Client: The target is a DUF2147 domain-containing protein from Hymenobacter: MKYLLLPLLLCLQALVPASAQTPLPLGIWADDTGDTHIELYRCGEQLCGRLVWLRTPADANGKPLLDEHHPDPAKRSQPLQNLTVLQNLRYNPQNDRWEDGSLYDPENGRTYSCYVAAAGKDKLEVKGYIGFSLIGRSHYWSRVK

The starting design is an 86-residue minibinder: EDYINVVIRNLTEEDVAKARAEYARNVEKTSDLDLYLEGLEILIAATEKRIEEEEDEEKKKNRKEFLSFLREAKKRVEELIKERQQ

The two are predicted to dock like this:
Amino acid sequence: MKYLLLPLLLCLQALVPASAQTPLPLGIWADDTGDTHIELYRCGEQLCGRLVWLRTPADANGKPLLDEHHPDPAKRSQPLQNLTVLQNLRYNPQNDRWEDGSLYDPENGRTYSCYVAAAGKDKLEVKGYIGFSLIGRSHYWSRVK
Amino acid sequence: EDYINVVIRNLTEEDVAKARAEYARNVEKTSDLDLYLEGLEILIAATEKRIEEEEDEEKKKNRKEFLSFLREAKKRVEELIKERQQ
């Protein structure tokens, strides 16, 4: 009797696959242009990202590039180096992606909605969109580290 | 480039159903209502333009139904913006 119940419980636990959740896409990723690297890291229960490398890190005078297009004038003097560009991403197991996040583009000072999903080995789909995901553009990032 | 116009031109009934479900799931939870409002304004303008260009009465009726949803959603988002401002 005891051994009959134990195999049933183990079978039920074995039927819950460990792959119910996609691994966190942590590490350093190159954007699809190759001009920036973004580090993805855990921030509480969220996934966050910051600019850690720029192909052109300084202006013609050798000064660090700044977040000059930011909508808040008080923030326009902050450097692009280590700028947070991805926030608020939470895993949705139903869609198997990190979604309902924010993607900041310092080239135009715009913030978009975004999701991040695996797109094969060492590839990510990063989709930026305006409210509705159907009105957006996918970018494919490649792992650096 | 009229990327949004291409998306709306090729919009299927399934895409509309997904957009409605996405809205219903997220509108009360979103942290960025202003971006949602911008998306609604873009969709409304593109759908109005598509309706003007459409000669098929059944397709035009379907787009008018989507437009009605978008306008109701815009009203709701505007209400939420006011509520969060008090």

What is the site like?

Consultant: It centres on a largely hydrophobic target loop bearing I130, F132, L134 and I135, with Y112 and the charged D100, R110 and R137 nearby. All structures and binding outcomes here are a model's predictions, not measurements.

Client: The first candidate combines A19P, L35F and L40F. How does it fare?

Consultant: Binder A19 grazes target F132 and L134, while in helix 3, L35 rests against target Y112 and I130, and L40 against F132. The candidate ranks far worse than the start, with no reliable placement on the target. Proline may disrupt helix 2, or the rings may crowd the interface, but their effects can't be separated.

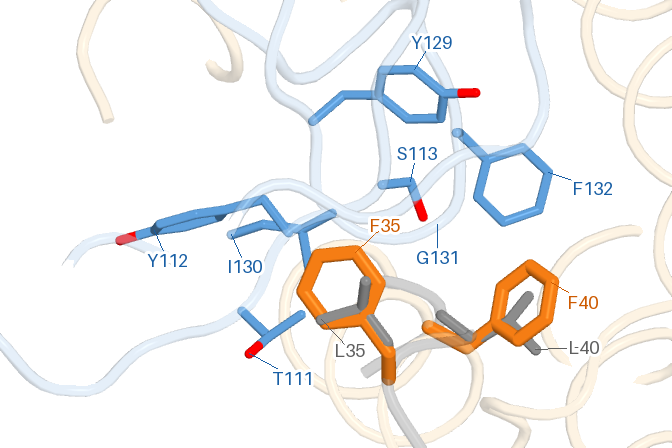
L35F and L40F are overlaid on the earlier pose, with old side chains gray, new ones orange, and target residues, including Y112, I130 and F132, blue. Only one of the repeated predictions is pictured each time, with dashes for its possible hydrogen bonds; the text follows the consensus of the predictions, so the two can differ.

Client: What about L35D alone, at that contact with target Y112 and I130?

Consultant: By the model, it is far less likely to bind. No convincing pose emerges, perhaps because burying a charge against hydrophobic side chains is costly.

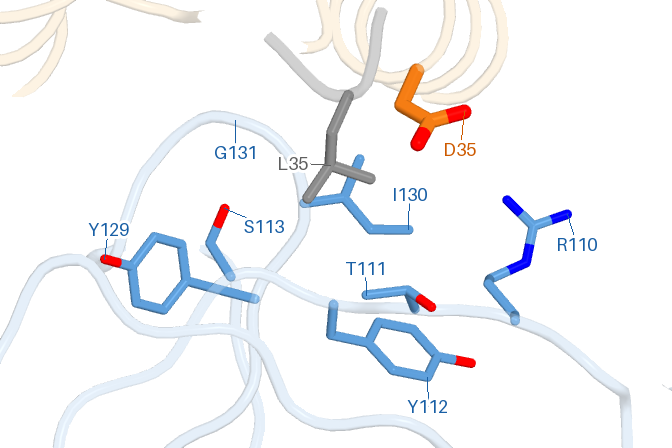
L35D is shown with target R110, Y112 and I130.

Client: In helix 2, Y23 leans on target F132. What does Y23F do?

Consultant: It ranks far better and becomes the best design so far. The ring still meets F132, and probably suits that nonpolar neighbour better without its hydroxyl. The binder also shifts: Y3 gains target I135 and R137, and I4 gains I130, while L35 leaves target Y112 and I130.

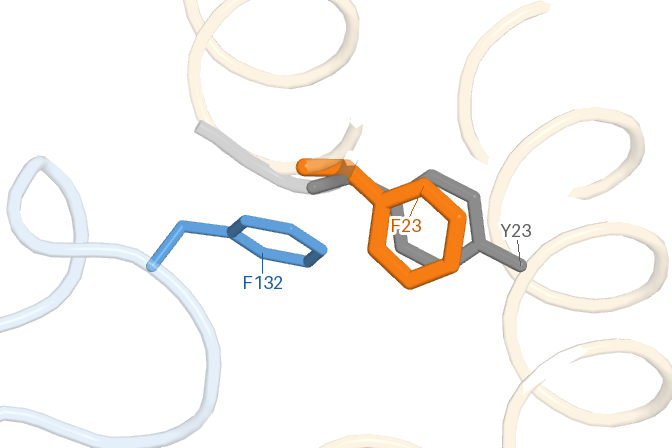
Y23F appears beside target F132.

Client: And D32N, at a loop position with no lasting target contact?

Consultant: The ranking hardly moves, so D32 stays. The asparagine hydrogen-bonds to the backbone of target D100, but an exposed bond may gain little over bonding to water.

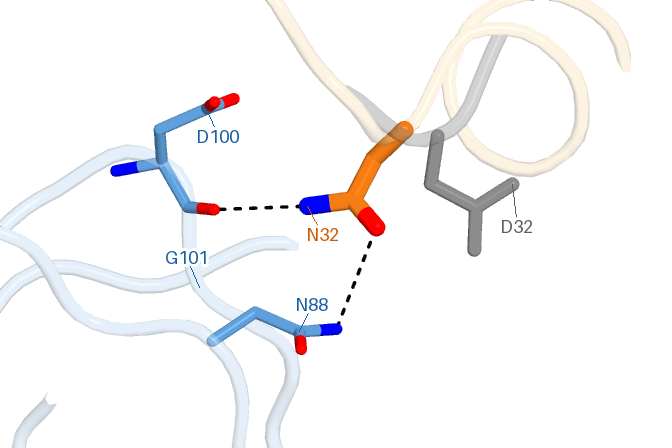
D32N is shown with target N88, D100 and G101.

Client: L40A shortens a side chain touching target F132. What follows?

Consultant: Binding becomes far less likely, by the model. Alanine still reaches F132, but the pose moves and binder A19 loses that ring. Leucine's bulk probably helps hold it in place.

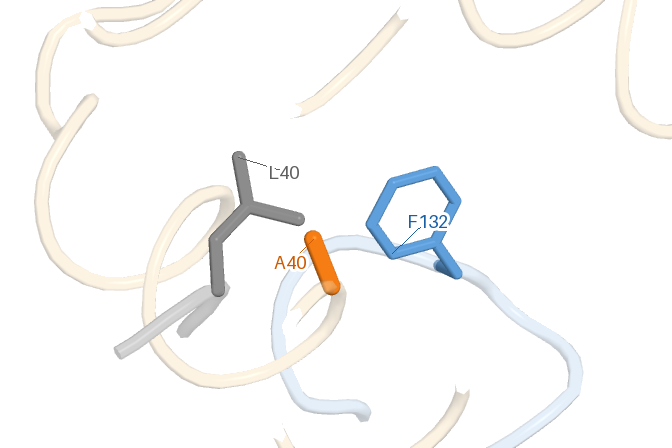
L40A appears beside target F132.

Client: Loop residue S31 hydrogen-bonds to target D100 through both backbone and side chain. How does S31A do?

Consultant: It ranks worse. Only the backbone bond remains, so losing the hydroxyl is the likely cost.

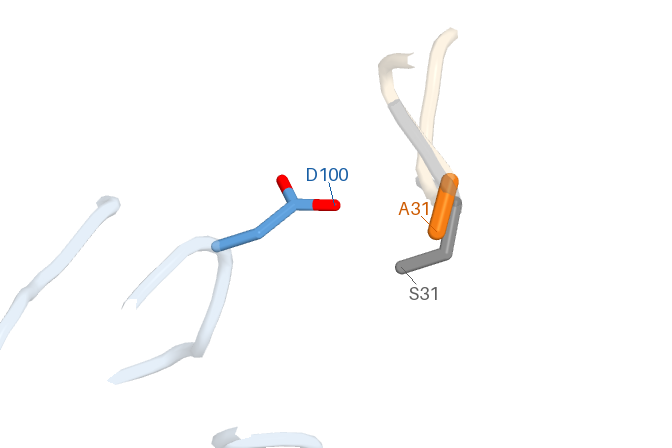
S31A is shown with target D100.

Client: What about K29R, where helix 2 brushes target N92 and D100?

Consultant: It ranks about level and isn't kept. Arginine forms a salt bridge with target E99, perhaps too exposed to add much.

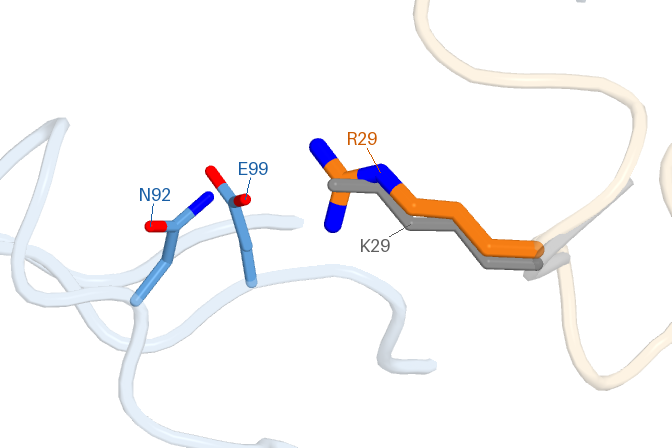
K29R appears with target N92 and E99.

Client: Suppose Y3W, V7D and S31A come together?

Consultant: In helix 1, Y3 lies against target I135, G136 and R137, and V7 against I135, while binder S31 bonds to target D100. This candidate ranks better, and all three substitutions carry forward. W3 keeps the tyrosine's partners and adds target Y112, while D7 keeps I135 and forms a salt bridge with R137. A31 retains only the backbone bond. Since S31A alone hurt, the gain probably comes from the broader ring, the charge pair or both.

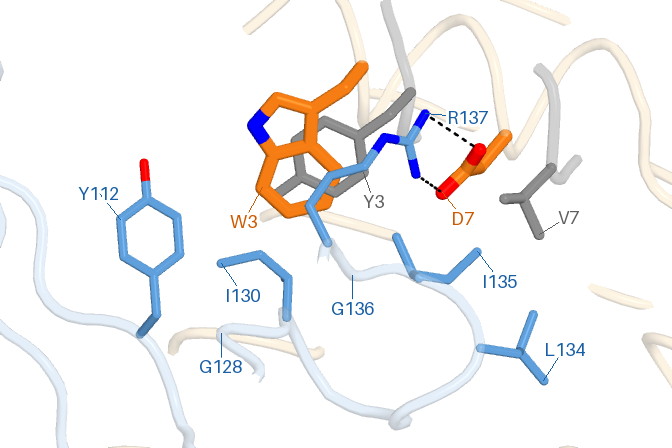
Y3W and V7D are shown with target Y112, I135, G136 and R137.

Client: Loop residue L11 only skims target L134 and I135. What happens with L11I?

Consultant: It ranks far worse than the best design so far. Isoleucine makes no stable contact, and the binder moves, separating I4 from target I130 and D7 from target I135 and R137. Branching nearer the backbone may fit this loop poorly.

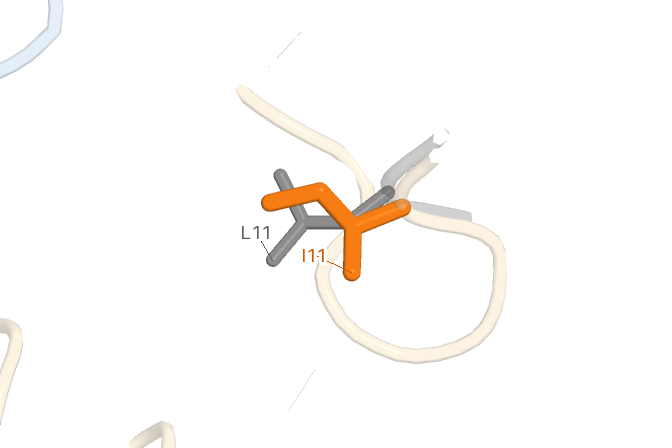
L11I is shown with the old binder overlaid on the new pose and no target residue close enough to draw.

Client: In helix 3, Y36 sits against target G131 and F132. How about Y36F?

Consultant: The model makes it far less likely to bind. The ring keeps both partners, though binder D7 loses its salt bridge. The local contacts don't explain why this hydroxyl matters.

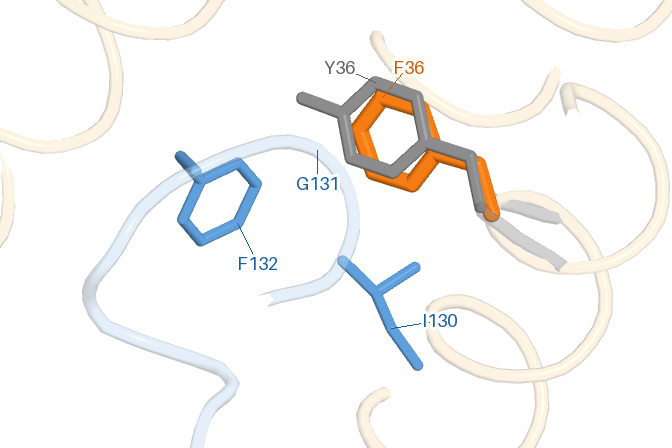
Y36F appears near target I130, G131 and F132, with the old binder overlaid on the new pose.

Client: What do E1Q, L11F and A31S do together?

Consultant: Binder E1 hydrogen-bonds to target N108 and Y112 and pairs with R110. Binder L11 skims target L134 and I135, and A31's backbone bonds to target D100. The combination ranks far worse. In a shifted pose, F11 meets target L134, but Q1 and S31 hold nothing steadily. Losing E1's charge may contribute, though no substitution is isolated.

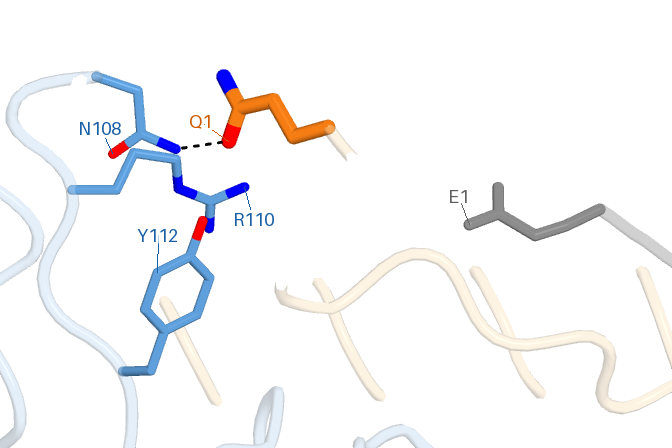
E1Q appears near target N108, R110 and Y112, with the old binder overlaid on the new pose.

Client: R63, in helix 4, has no regular target partner. What does R63Q do?

Consultant: Predicted binding is far less likely. Glutamine has no partner either, yet the pose changes and binder I4 and D7 lose their contacts. Arginine might support the binder's own fold, but the contacts don't establish that.

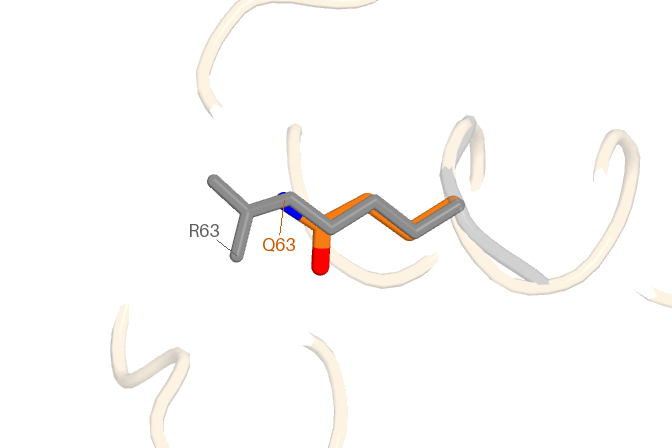
R63Q is shown with the old binder overlaid on the new pose and no target residue in range.

Client: And E1Y with F66R and L70K?

Consultant: Binder E1 engages target N108, R110 and Y112. In helix 4, F66 lightly touches target F132 and L70 presses against it. This candidate ranks far worse and has no dependable pose. Charges beside F132, or the loss of E1's polar network, could each be responsible.

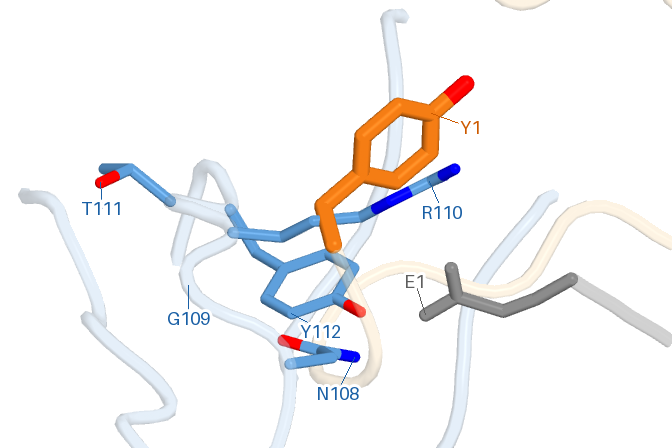
E1Y is overlaid on the earlier pose near target N108, R110 and Y112.

Client: How does K29R fare on the present design, where the lysine just grazes target D100?

Consultant: Here it ranks far worse. Arginine finds no steady partner, and the binder shifts, losing contacts at I4 and D7. The same substitution was neutral earlier, so its effect seems to depend on the surrounding sequence.

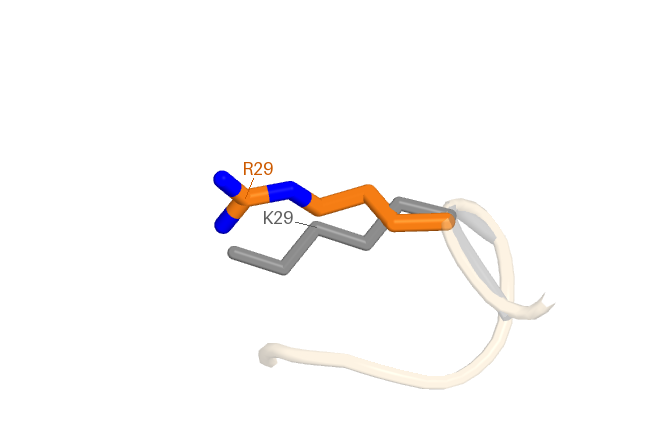
K29R is shown with the old binder overlaid on the new pose and no target residue nearby.

Client: What about A31D, at the backbone bond to target D100?

Consultant: It is far less likely to bind, by the model. Aspartate trades that bond for a salt bridge with target R90. Repulsion from the acidic D100 may outweigh the new pairing.

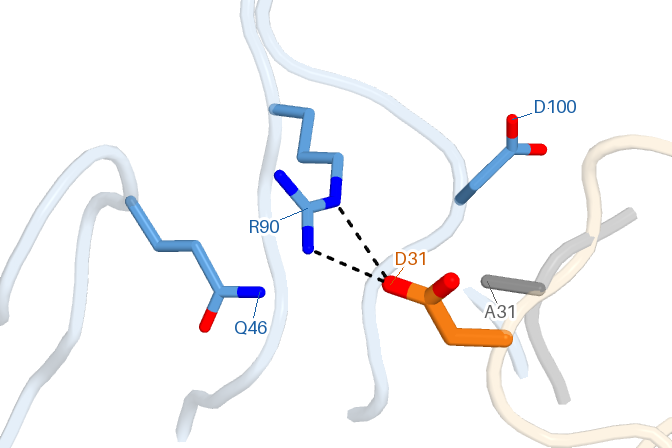
A31D appears with target Q46, R90 and D100.

Client: How do I4V, K29R and D32N fare together?

Consultant: Binder I4, in helix 1, touches target I130, while K29 grazes target D100 and D32 has no steady partner. The ranking is essentially unchanged, and none is kept. In a shifted pose, V4 retains I130, R29 stays free, and N32 hydrogen-bonds to target S102 and the G101 backbone. Those bonds may offset binder D7's lost contacts.

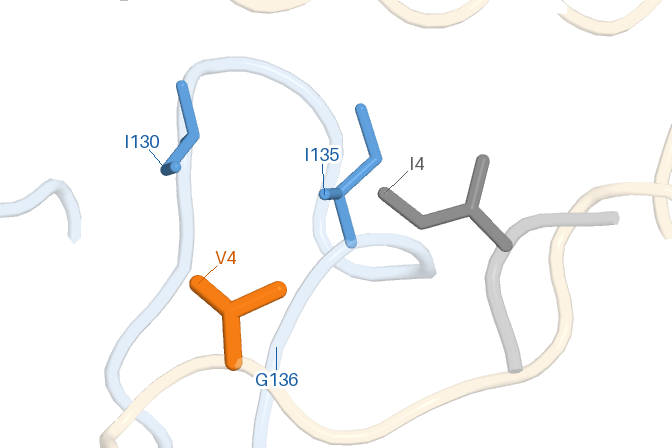
I4V appears near target I130, I135 and G136, with the old binder overlaid on the new pose.

Client: Which design is best overall?

Consultant: The one carrying Y3W, V7D, Y23F and S31A, which ranks far better than the start and has a confidently predicted interface: EDWINVDIRNLTEEDVAKARAEFARNVEKTADLDLYLEGLEILIAATEKRIEEEEDEEKKKNRKEFLSFLREAKKRVEELIKERQQ

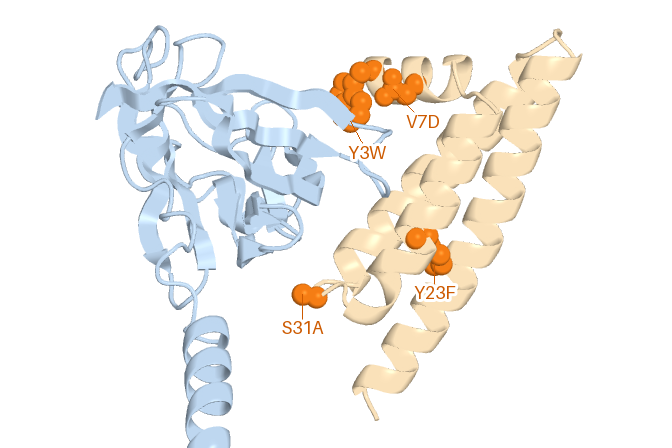
The final complex shows the target in pale blue and the binder in pale orange, with Y3W, V7D, Y23F and S31A as orange spheres.

Client: So what does this target want from a binder?

Consultant: The predictions favor a mostly hydrophobic pocket around target F132, built from binder A19, F23, Y36, L40, L43, F69 and L70, with E22 hydrogen-bonding to target S133. Details matter: phenylalanine is preferred at 23, tyrosine at 36, and leucine over alanine at 40. Aliphatic side chains at 4, 42 and 43 cover target I130.

Around that core, they favor a broad aromatic at 3 together with an acid at 7 facing target R137. Glutamate at 1 complements target R110, and the backbone at 31 bonds to target D100.

They disfavor aspartate at 31 or 35 and, on evidence from combined substitutions only, proline in helix 2 or positive charges in the pocket. Binder L11, K29 and R63 are best retained despite little direct contact, since changing them can move the whole modelled pose. A new hydrogen bond or salt bridge is not by itself enough to improve predicted binding.